Substitutions in a minibinder against a CdiA tRNA nuclease domain

The binder covered a lysine-rich helical surface, broken by exposed aromatic side chains and bordered by loops, on a tRNA nuclease CdiA C-terminal domain-containing protein from Cyanophyceae. The target sequence may be only one domain of that protein. All structures and binding effects described here were computed, and none was measured.

Target sequence: MDSINQKRQQYEAAGLEYEKYYFDERTGGYVLIHQGHNRNEGFESEVSVAKAFARRGYQVELVNEQGEEGQRQFDALVNGEPWEFKELTSKARNVKNAIQKGIKIAKYQAPRIAYHINREADTRLINAGIKNALFWDDDQKITLVAVVRSGTLQVLSREDIDNGKLFG

Starting binder, 72 residues: MTKAEKRELAQAIKRIVRQLRAEFTREASANPELARALAKAKDLNPEDAIDAEFSDLMEEYFPDIINFDFDD

The two are predicted to dock like this:
Amino acid sequence: MDSINQKRQQYEAAGLEYEKYYFDERTGGYVLIHQGHNRNEGFESEVSVAKAFARRGYQVELVNEQGEEGQRQFDALVNGEPWEFKELTSKARNVKNAIQKGIKIAKYQAPRIAYHINREADTRLINAGIKNALFWDDDQKITLVAVVRSGTLQVLSREDIDNGKLFG
Amino acid sequence: MTKAEKRELAQAIKRIVRQLRAEFTREASANPELARALAKAKDLNPEDAIDAEFSDLMEEYFPDIINFDFDD
């Protein structure tokens, strides 16, 4: 109770450049959205991911995306750490290859990648795509991977995945 | 081929691909005009843009290598 009240105070104290988008009364997790964050086609997915984190007690900020050209750009701070959010939609013809490619691209934006599975997909193909992406990540830029599916969140480290832990 | 043999082959291929990536990176980094063009095209710093371009070329020309299935 006191911890949730402290998190609420943090949320309410956010500067005017932030929209106070969501506060989870059960966990104290929240979503803040910077006014400079792009609300393009993928925004609904970004919000869905952010809320999934907040329901687990994370403090999420969708960041200011008005920055210098060629600078690394990530979507969010989750408990102060950079994350890139990716989405698998029905447009993907090959689930495994789409996830693998999405992580390949995302690793240049953040070391922590959340994948929103916004369609029906075989869990085995989801895991295979993630595992392949980590295999080819020679510099080990990726440290954490999250899967968001039907509003639930699961987070595994590179070590977890390399040791055979699976999503789902 | 056994699962263990597939794993060994994948590791051998990865070593070769790593060598190619290193050579590509060195050549591209020595060309500032190319490095800047890649950085602009990919919206990344030059070093990351070069690495991403190598990965894109491997996917384009050697998709069977890049998409190798460890679980089959």
């Amino acid at each position: 109770m006191d911890s949730i009240n402290q998190k609420r105070q943090q949320y309410e104290a956010a500067g005017l450049e932030y929209e106070k988008y969501y506060f989870d009364e059960r966990t104290g997790g929240y979503v803040l959205i910077h006014q400079g964050h792009n609300r393009n086609e993928g925004f609904e997915s970004e919000v869905s991911v952010a809320k999934a984190f907040a329901r687990r007690g994370y403090q999420v900020e969708l960041v200011n995306e008005q920055g210098e050209e060629g600078q690394r750009q990530f979507d969010a701070l989750v408990n102060g750490e950079p994350w890139e959010f990716k989405e698998l939609t029905s447009k993907a013809r090959n689930v495994k290859n789409a996830i693998q490619k999405g992580i390949k691209i995302a690793k240049y934006q953040a070391p922590r990648i959340a994948y929103h599975i916004n369609r029906e997909a075989d869990t085995r193909l989801i895991n295979a795509g993630i595992k392949n992406a980590l295999f080819w990540d020679d510099d080990q830029k990726i440290t954490l991977v999250a899967v968001v599916r039907s509003g639930t969140l699961q987070v595994l480290s590179r070590e977890d995945i390399d040791n055979g832990k699976l999503f789902g | 081929m056994t699962k263990a043999e597939k794993r060994e082959l994948a590791q051998a291929i990865k070593r070769i691909v790593r060598q190619l990536r290193a050579e590509f990176t060195r050549e591209a980094s020595a060309n500032p005009e190319l490095a800047r063009a890649l950085a602009k095209a990919k919206d990344l710093n030059p070093e990351d843009a070069i690495d991403a371009e190598f990965s894109d070329l491997m996917e384009e020309y050697f998709p069977d290598i890049i998409n190798f299935d460890f679980d089959d």

The binder's helix 3 lay along target K104 and Y108, while helices 1 and 4 and the tail gathered around target F135 and W136. A script chose the substitutions, and each round modified the incumbent, the best binder up to that point.

Round 1. D to G at position 43 removed a loop side chain that hydrogen-bonded to the backbone of target G70. Adopting it would have left predicted binding about the same, so the incumbent stayed. The glycine made a backbone-to-backbone hydrogen bond with target R72, which may have compensated, and binder R18 settled against target D138.

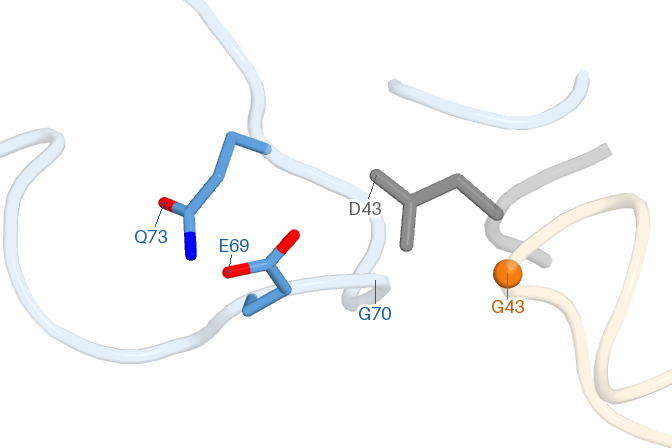
D to G at binder position 43 beside target E69, G70 and Q73, with the old side chain gray, the new one orange and target residues blue. Here and below, any dashes link polar atoms that lie close in one sampled model; the discussion ignores those that don't recur across predictions.

Round 2. E to N at position 59 replaced a helix 3 residue that only grazed target K104. Modelled binding dropped sharply, and the variant was discarded. The asparagine merely brushed target K101 and K104. Such faint contacts did not explain the size of the loss, though a negative charge near these lysines could have helped even without a steady salt bridge.

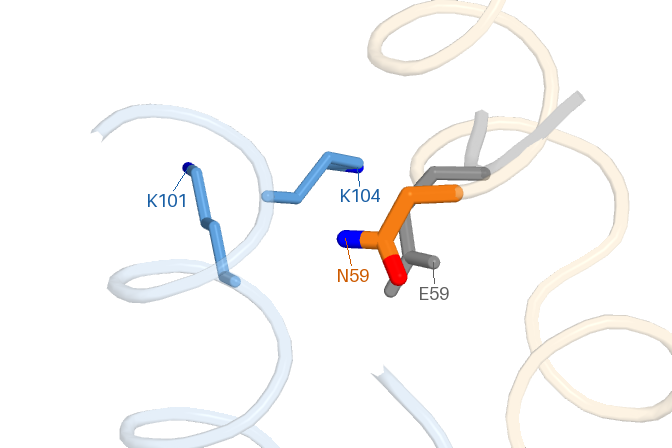
E to N at binder position 59, with target K101 and K104.

Round 3. A to P at position 52 came with I to M at position 66. The alanine, in helix 3, had rested on target Y108; the isoleucine, in helix 4, had lain against target W136 and made backbone hydrogen bonds to it and to target Q100. The variant was predicted to perform far worse than the incumbent and was dropped. It could not be placed reliably on the target. Proline tends to disrupt helices, and methionine is more flexible than isoleucine, so either could have been responsible.

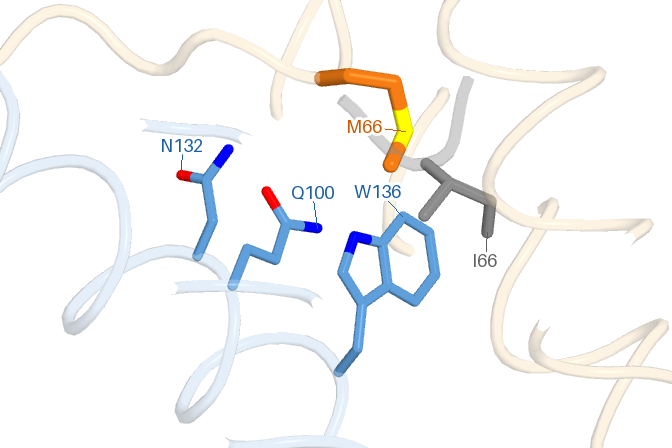
I to M at binder position 66, laid onto the earlier design's pose, with target Q100, N132 and W136.

Round 4. K to L at position 14 was paired with D to E at position 69. The helix 1 lysine had leaned on target F135 and W136, hydrogen-bonded to the F135 backbone and formed a salt bridge with target D138; the aspartate, in the tail, had no lasting contact. The pair seemed to hurt predicted binding and was rejected. Leucine kept only the F135 contact, while the glutamate reached target K96 and R124. Binder D51 gained a salt bridge to target K107, and binder D71 lost its own to target K131. Losing the lysine's polar bonds was a plausible cause, though not an isolated one.

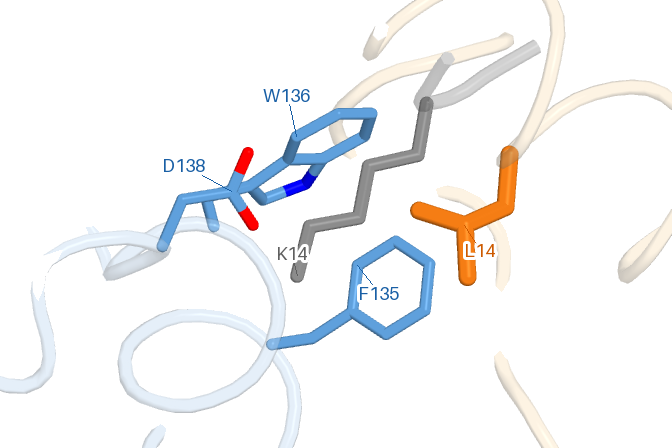
K to L at binder position 14, with target F135, W136 and D138.

Round 5. N to D at position 67 altered a helix 4 residue that sat against target N97 and made a backbone hydrogen bond to target K96. The incumbent was predicted to remain the better binder and was kept. The aspartate only skimmed target K96, N97, Q100 and N132, although binder E59 now met target K101. The lost backbone bond probably mattered, and a nearby lysine was evidently not enough to make an acid useful.

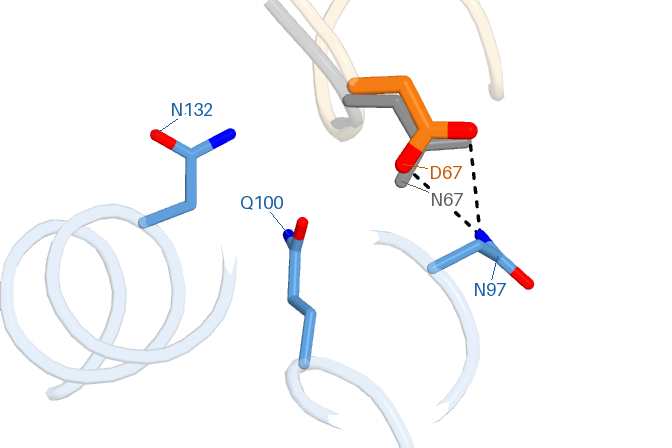
N to D at binder position 67, with target N97, Q100 and N132.

Round 6. K to E at position 14 came with L to F at position 44. The lysine had engaged target F135, W136 and D138, and the leucine, in a loop, had touched target Y108. Computed binding fell steeply, and neither substitution was retained. No dependable bound arrangement emerged. Glutamate would put a negative charge beside target D138, a likely liability, but crowding by the phenylalanine could not be excluded.

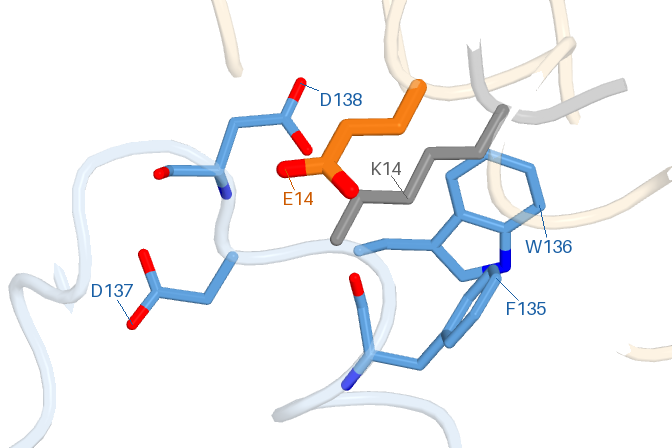
K to E at binder position 14, laid onto the earlier design's pose, with target F135, W136, D137 and D138.

Round 7. R to H at position 7 and A to K at position 10 both fell in helix 1, where the arginine had no stable target contact and the alanine just brushed target F135. The variant was predicted to perform on par with the incumbent, which stayed. The histidine found no partner and the lysine still only grazed F135, suggesting that both sat at or beyond the interface rim. Binder D69 came to touch target K96.

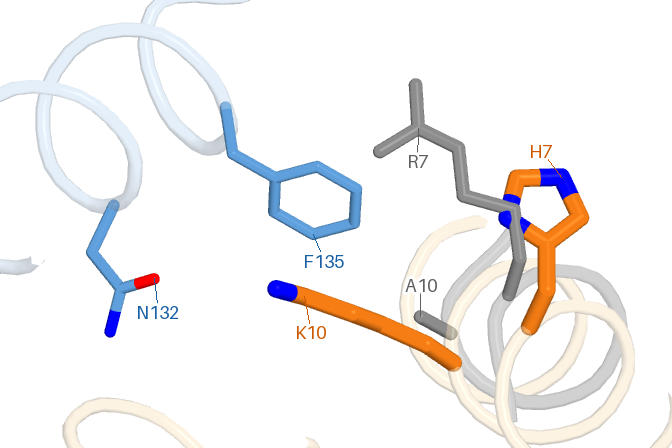
A to K at binder position 10 and R to H at position 7, with target N132 and F135.

Round 8. S to N at position 55 enlarged a helix 3 residue that rested against target K104. This appeared to weaken modelled binding and was set aside. The asparagine hydrogen-bonded to target Y108 but gave up K104, while binder A10 closed onto target F135. The new hydrogen bond apparently did not repay the lost lysine contact.

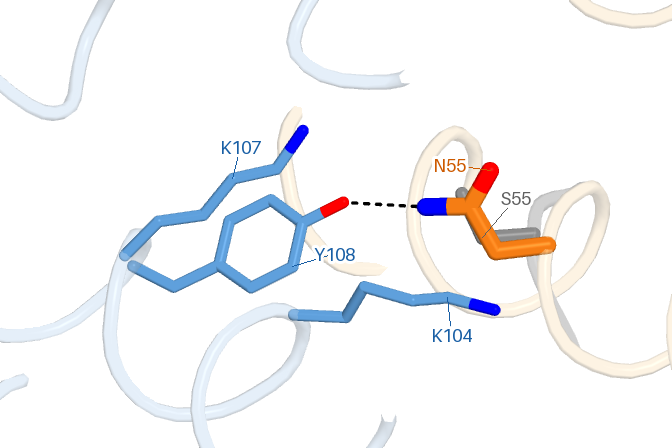
S to N at binder position 55, with target K104, K107 and Y108.

Round 9. S to D at position 55 came with D to N at position 71. The serine had touched target K104, and the tail aspartate had formed a salt bridge with target K131. With both in place, the variant was predicted to outperform the incumbent, and it took over. Binder D55 kept the K104 contact, hydrogen-bonded to target Y108 and formed a salt bridge with target K107. Binder N71 lay against K131 and hydrogen-bonded to target N132. Elsewhere, binder A10 met target F135, while binder R21 lost its salt bridge to target D138 and binder D51 its hydrogen bond to Y108. The contrast with round 8 suggested that negative charge suited position 55, but neither substitution could be credited alone.

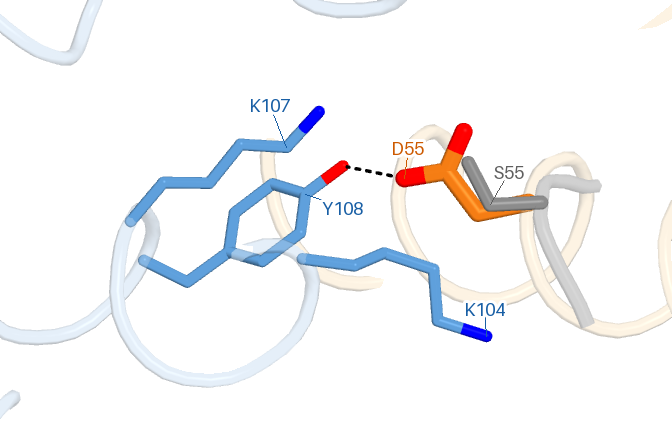
S to D at binder position 55, with target K104, K107 and Y108.

Round 10. A to L at position 52 enlarged the helix 3 side chain resting on target Y108. Binding rose in the model, and this variant became the incumbent. The leucine had the same partner, so the likely gain was fuller hydrophobic coverage of the tyrosine ring.

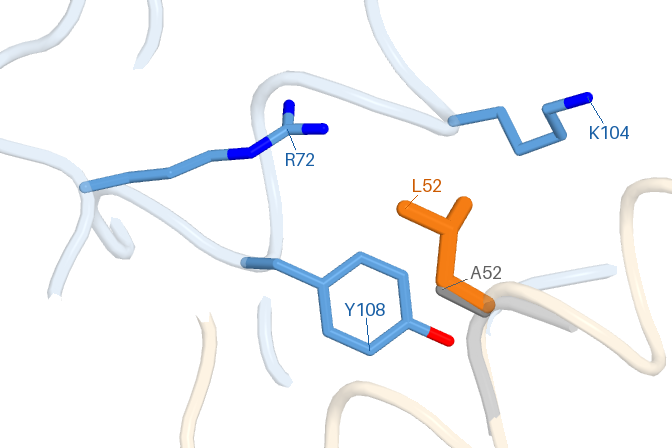
A to L at binder position 52, with target R72, K104 and Y108.

Round 11. E to Y at position 59 accompanied N to V at position 67. By then the glutamate lay against target K101 and formed a salt bridge with target K104; the asparagine touched target N97 and bonded through its backbone to target K96. The variant was predicted to perform worse than the incumbent and was dropped. The tyrosine spread across target Q100, K101 and K104 and hydrogen-bonded to Q100, but could not supply the salt bridge. The valine made backbone bonds to K96 and target N132 but left N97, and binder F68 lost its backbone bond to N132. Losing the acid fitted round 2, though the valine may also have cost something.

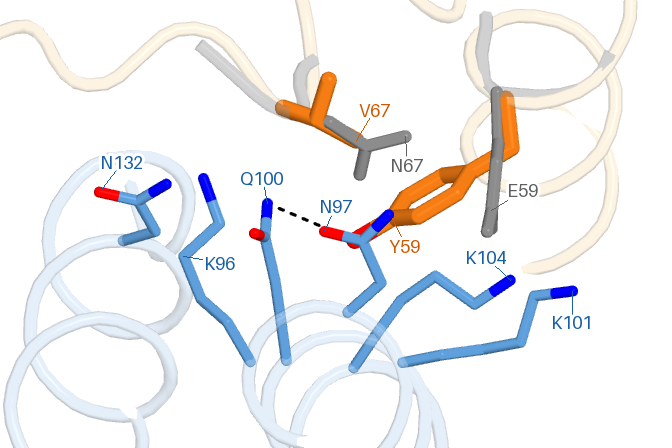
N to V at binder position 67 and E to Y at position 59, with target K96, N97, Q100, K101, K104 and N132.

Round 12. L to M at position 52 exchanged the branched side chain on target Y108 for an unbranched one. It seemed to hurt computed binding, so leucine stayed. The methionine touched both Y108 and target I105 and added a backbone hydrogen bond to Y108. These contacts did not explain the decline; methionine's greater flexibility may have made it costlier to hold in place.

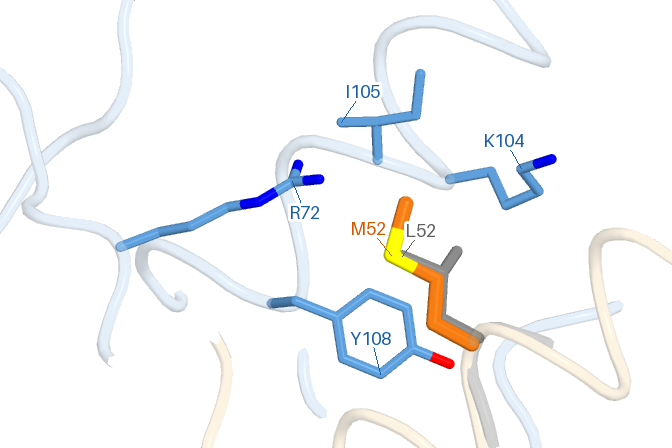
L to M at binder position 52, with target R72, K104, I105 and Y108.

Round 13. L to D at position 52 came with D to A at position 55. The leucine had covered target Y108, and the aspartate had hydrogen-bonded to it while touching target K104. The incumbent was predicted to be the far better binder and was retained. Binder D52 still touched Y108 and formed a salt bridge with K104, while binder A55 kept only the K104 contact. Binder R21 and D51 recovered the bonds lost in round 9, but binder E59 lost its salt bridge to K104 and binder A10 left target F135. Moving the acid along the helix probably spoiled both the hydrophobic cover and the polar pairing, in unknown proportions.

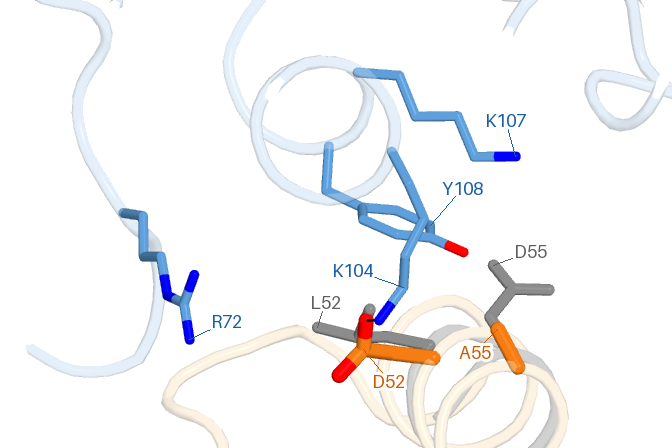
L to D at binder position 52 and D to A at position 55, with target R72, K104, K107 and Y108.

Round 14. L to K at position 20 changed a helix 1 residue with no persistent target contact. Modelled binding held roughly steady, and the incumbent stayed. The lysine also made no lasting contact, which probably explained the indifference.

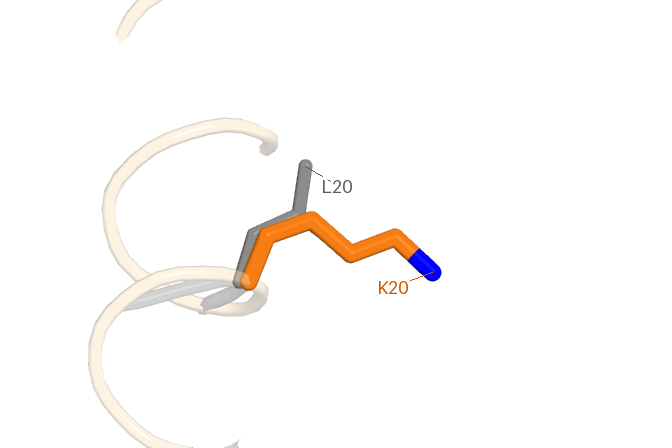
L to K at binder position 20, with no target residue close enough to be drawn.

Round 15. I to Q at position 66 replaced the helix 4 residue that lay against target W136 and made backbone hydrogen bonds to it and to target Q100. The variant was predicted to perform far worse than the incumbent and was discarded. The glutamine only brushed Q100 and target N132, and binder N67 lost contact with target N97. The backbone bonds vanished along with the packing, suggesting that isoleucine's fit against the tryptophan held this whole segment in place.

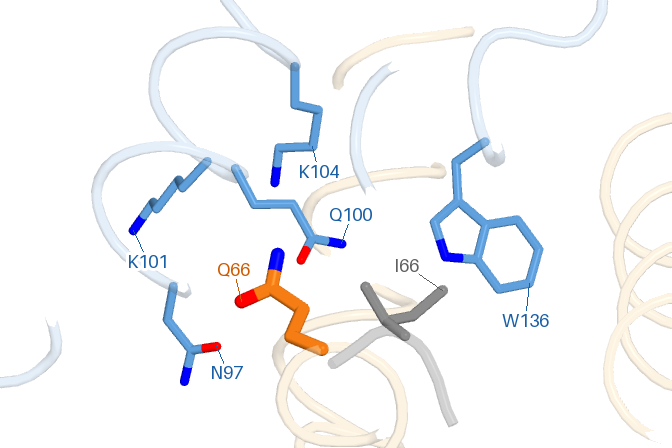
I to Q at binder position 66, with target N97, Q100, K101, K104 and W136.

Round 16. F to W at position 70 enlarged a tail residue that rested on target F135. It appeared to help predicted binding and was carried forward. The tryptophan spanned target F135 and W136 and made a backbone hydrogen bond to target N132. Binder I66 also gained a backbone bond to N132, and binder N71 bonded to the backbone of target K131. The larger ring probably covered more of the aromatic patch and steadied the tail.

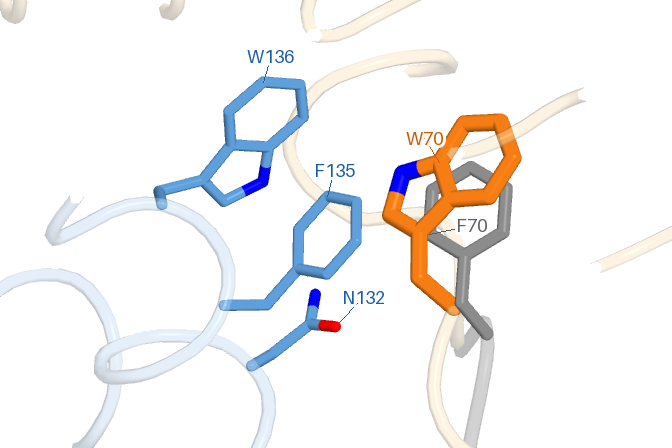
F to W at binder position 70, with target N132, F135 and W136.

Round 17. L to A at position 34 trimmed a helix 2 residue with no regular target contact. The variant was expected to roughly match the incumbent and was not adopted. The alanine likewise stayed clear of the target, consistent with a position outside the interface.

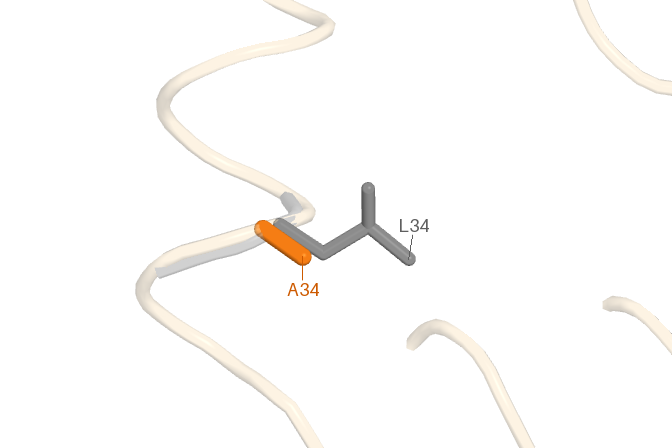
L to A at binder position 34, with no target residue close enough to be drawn.

The best design came from round 16 and carried A to L at position 52, S to D at position 55, F to W at position 70 and D to N at position 71. It was predicted to bind far better than the start, with a confidently modelled interface.

Final binder: MTKAEKRELAQAIKRIVRQLRAEFTREASANPELARALAKAKDLNPEDAIDLEFDDLMEEYFPDIINFDWND

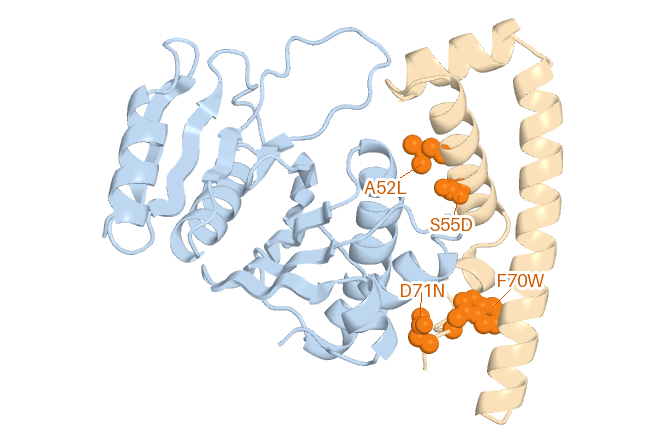
The whole final complex, with the target pale blue, the binder pale orange and side chains that differ from the start as orange spheres.

The predictions favored hydrophobic cover for the target's exposed rings: leucine at binder position 52 against target Y108 and I105, isoleucine at 66 against target W136, and tryptophan at 70 across target F135 and W136. Around these, they favored acids at binder positions 55 and 59 facing the target's lysines, and lysine at 14 facing target D138, although only position 59 had its charge removed in isolation. Asparagine was preferred at 67 and accompanied a gain at 71, in a stretch whose backbone bonded to target K96, Q100, N132 and W136.

The predictions argued against methionine at binder position 52, asparagine at 55 or 59, glutamine at 66 and aspartate at 67. Proline or aspartate at 52 and leucine or glutamate at 14 were suspect, but appeared only in pairs. Positions 7, 10, 20, 34 and 43 tolerated what was tried. Extra contacts alone did not ensure better predicted binding; the favored design covered the aromatic rings while keeping its charges beside the right partners.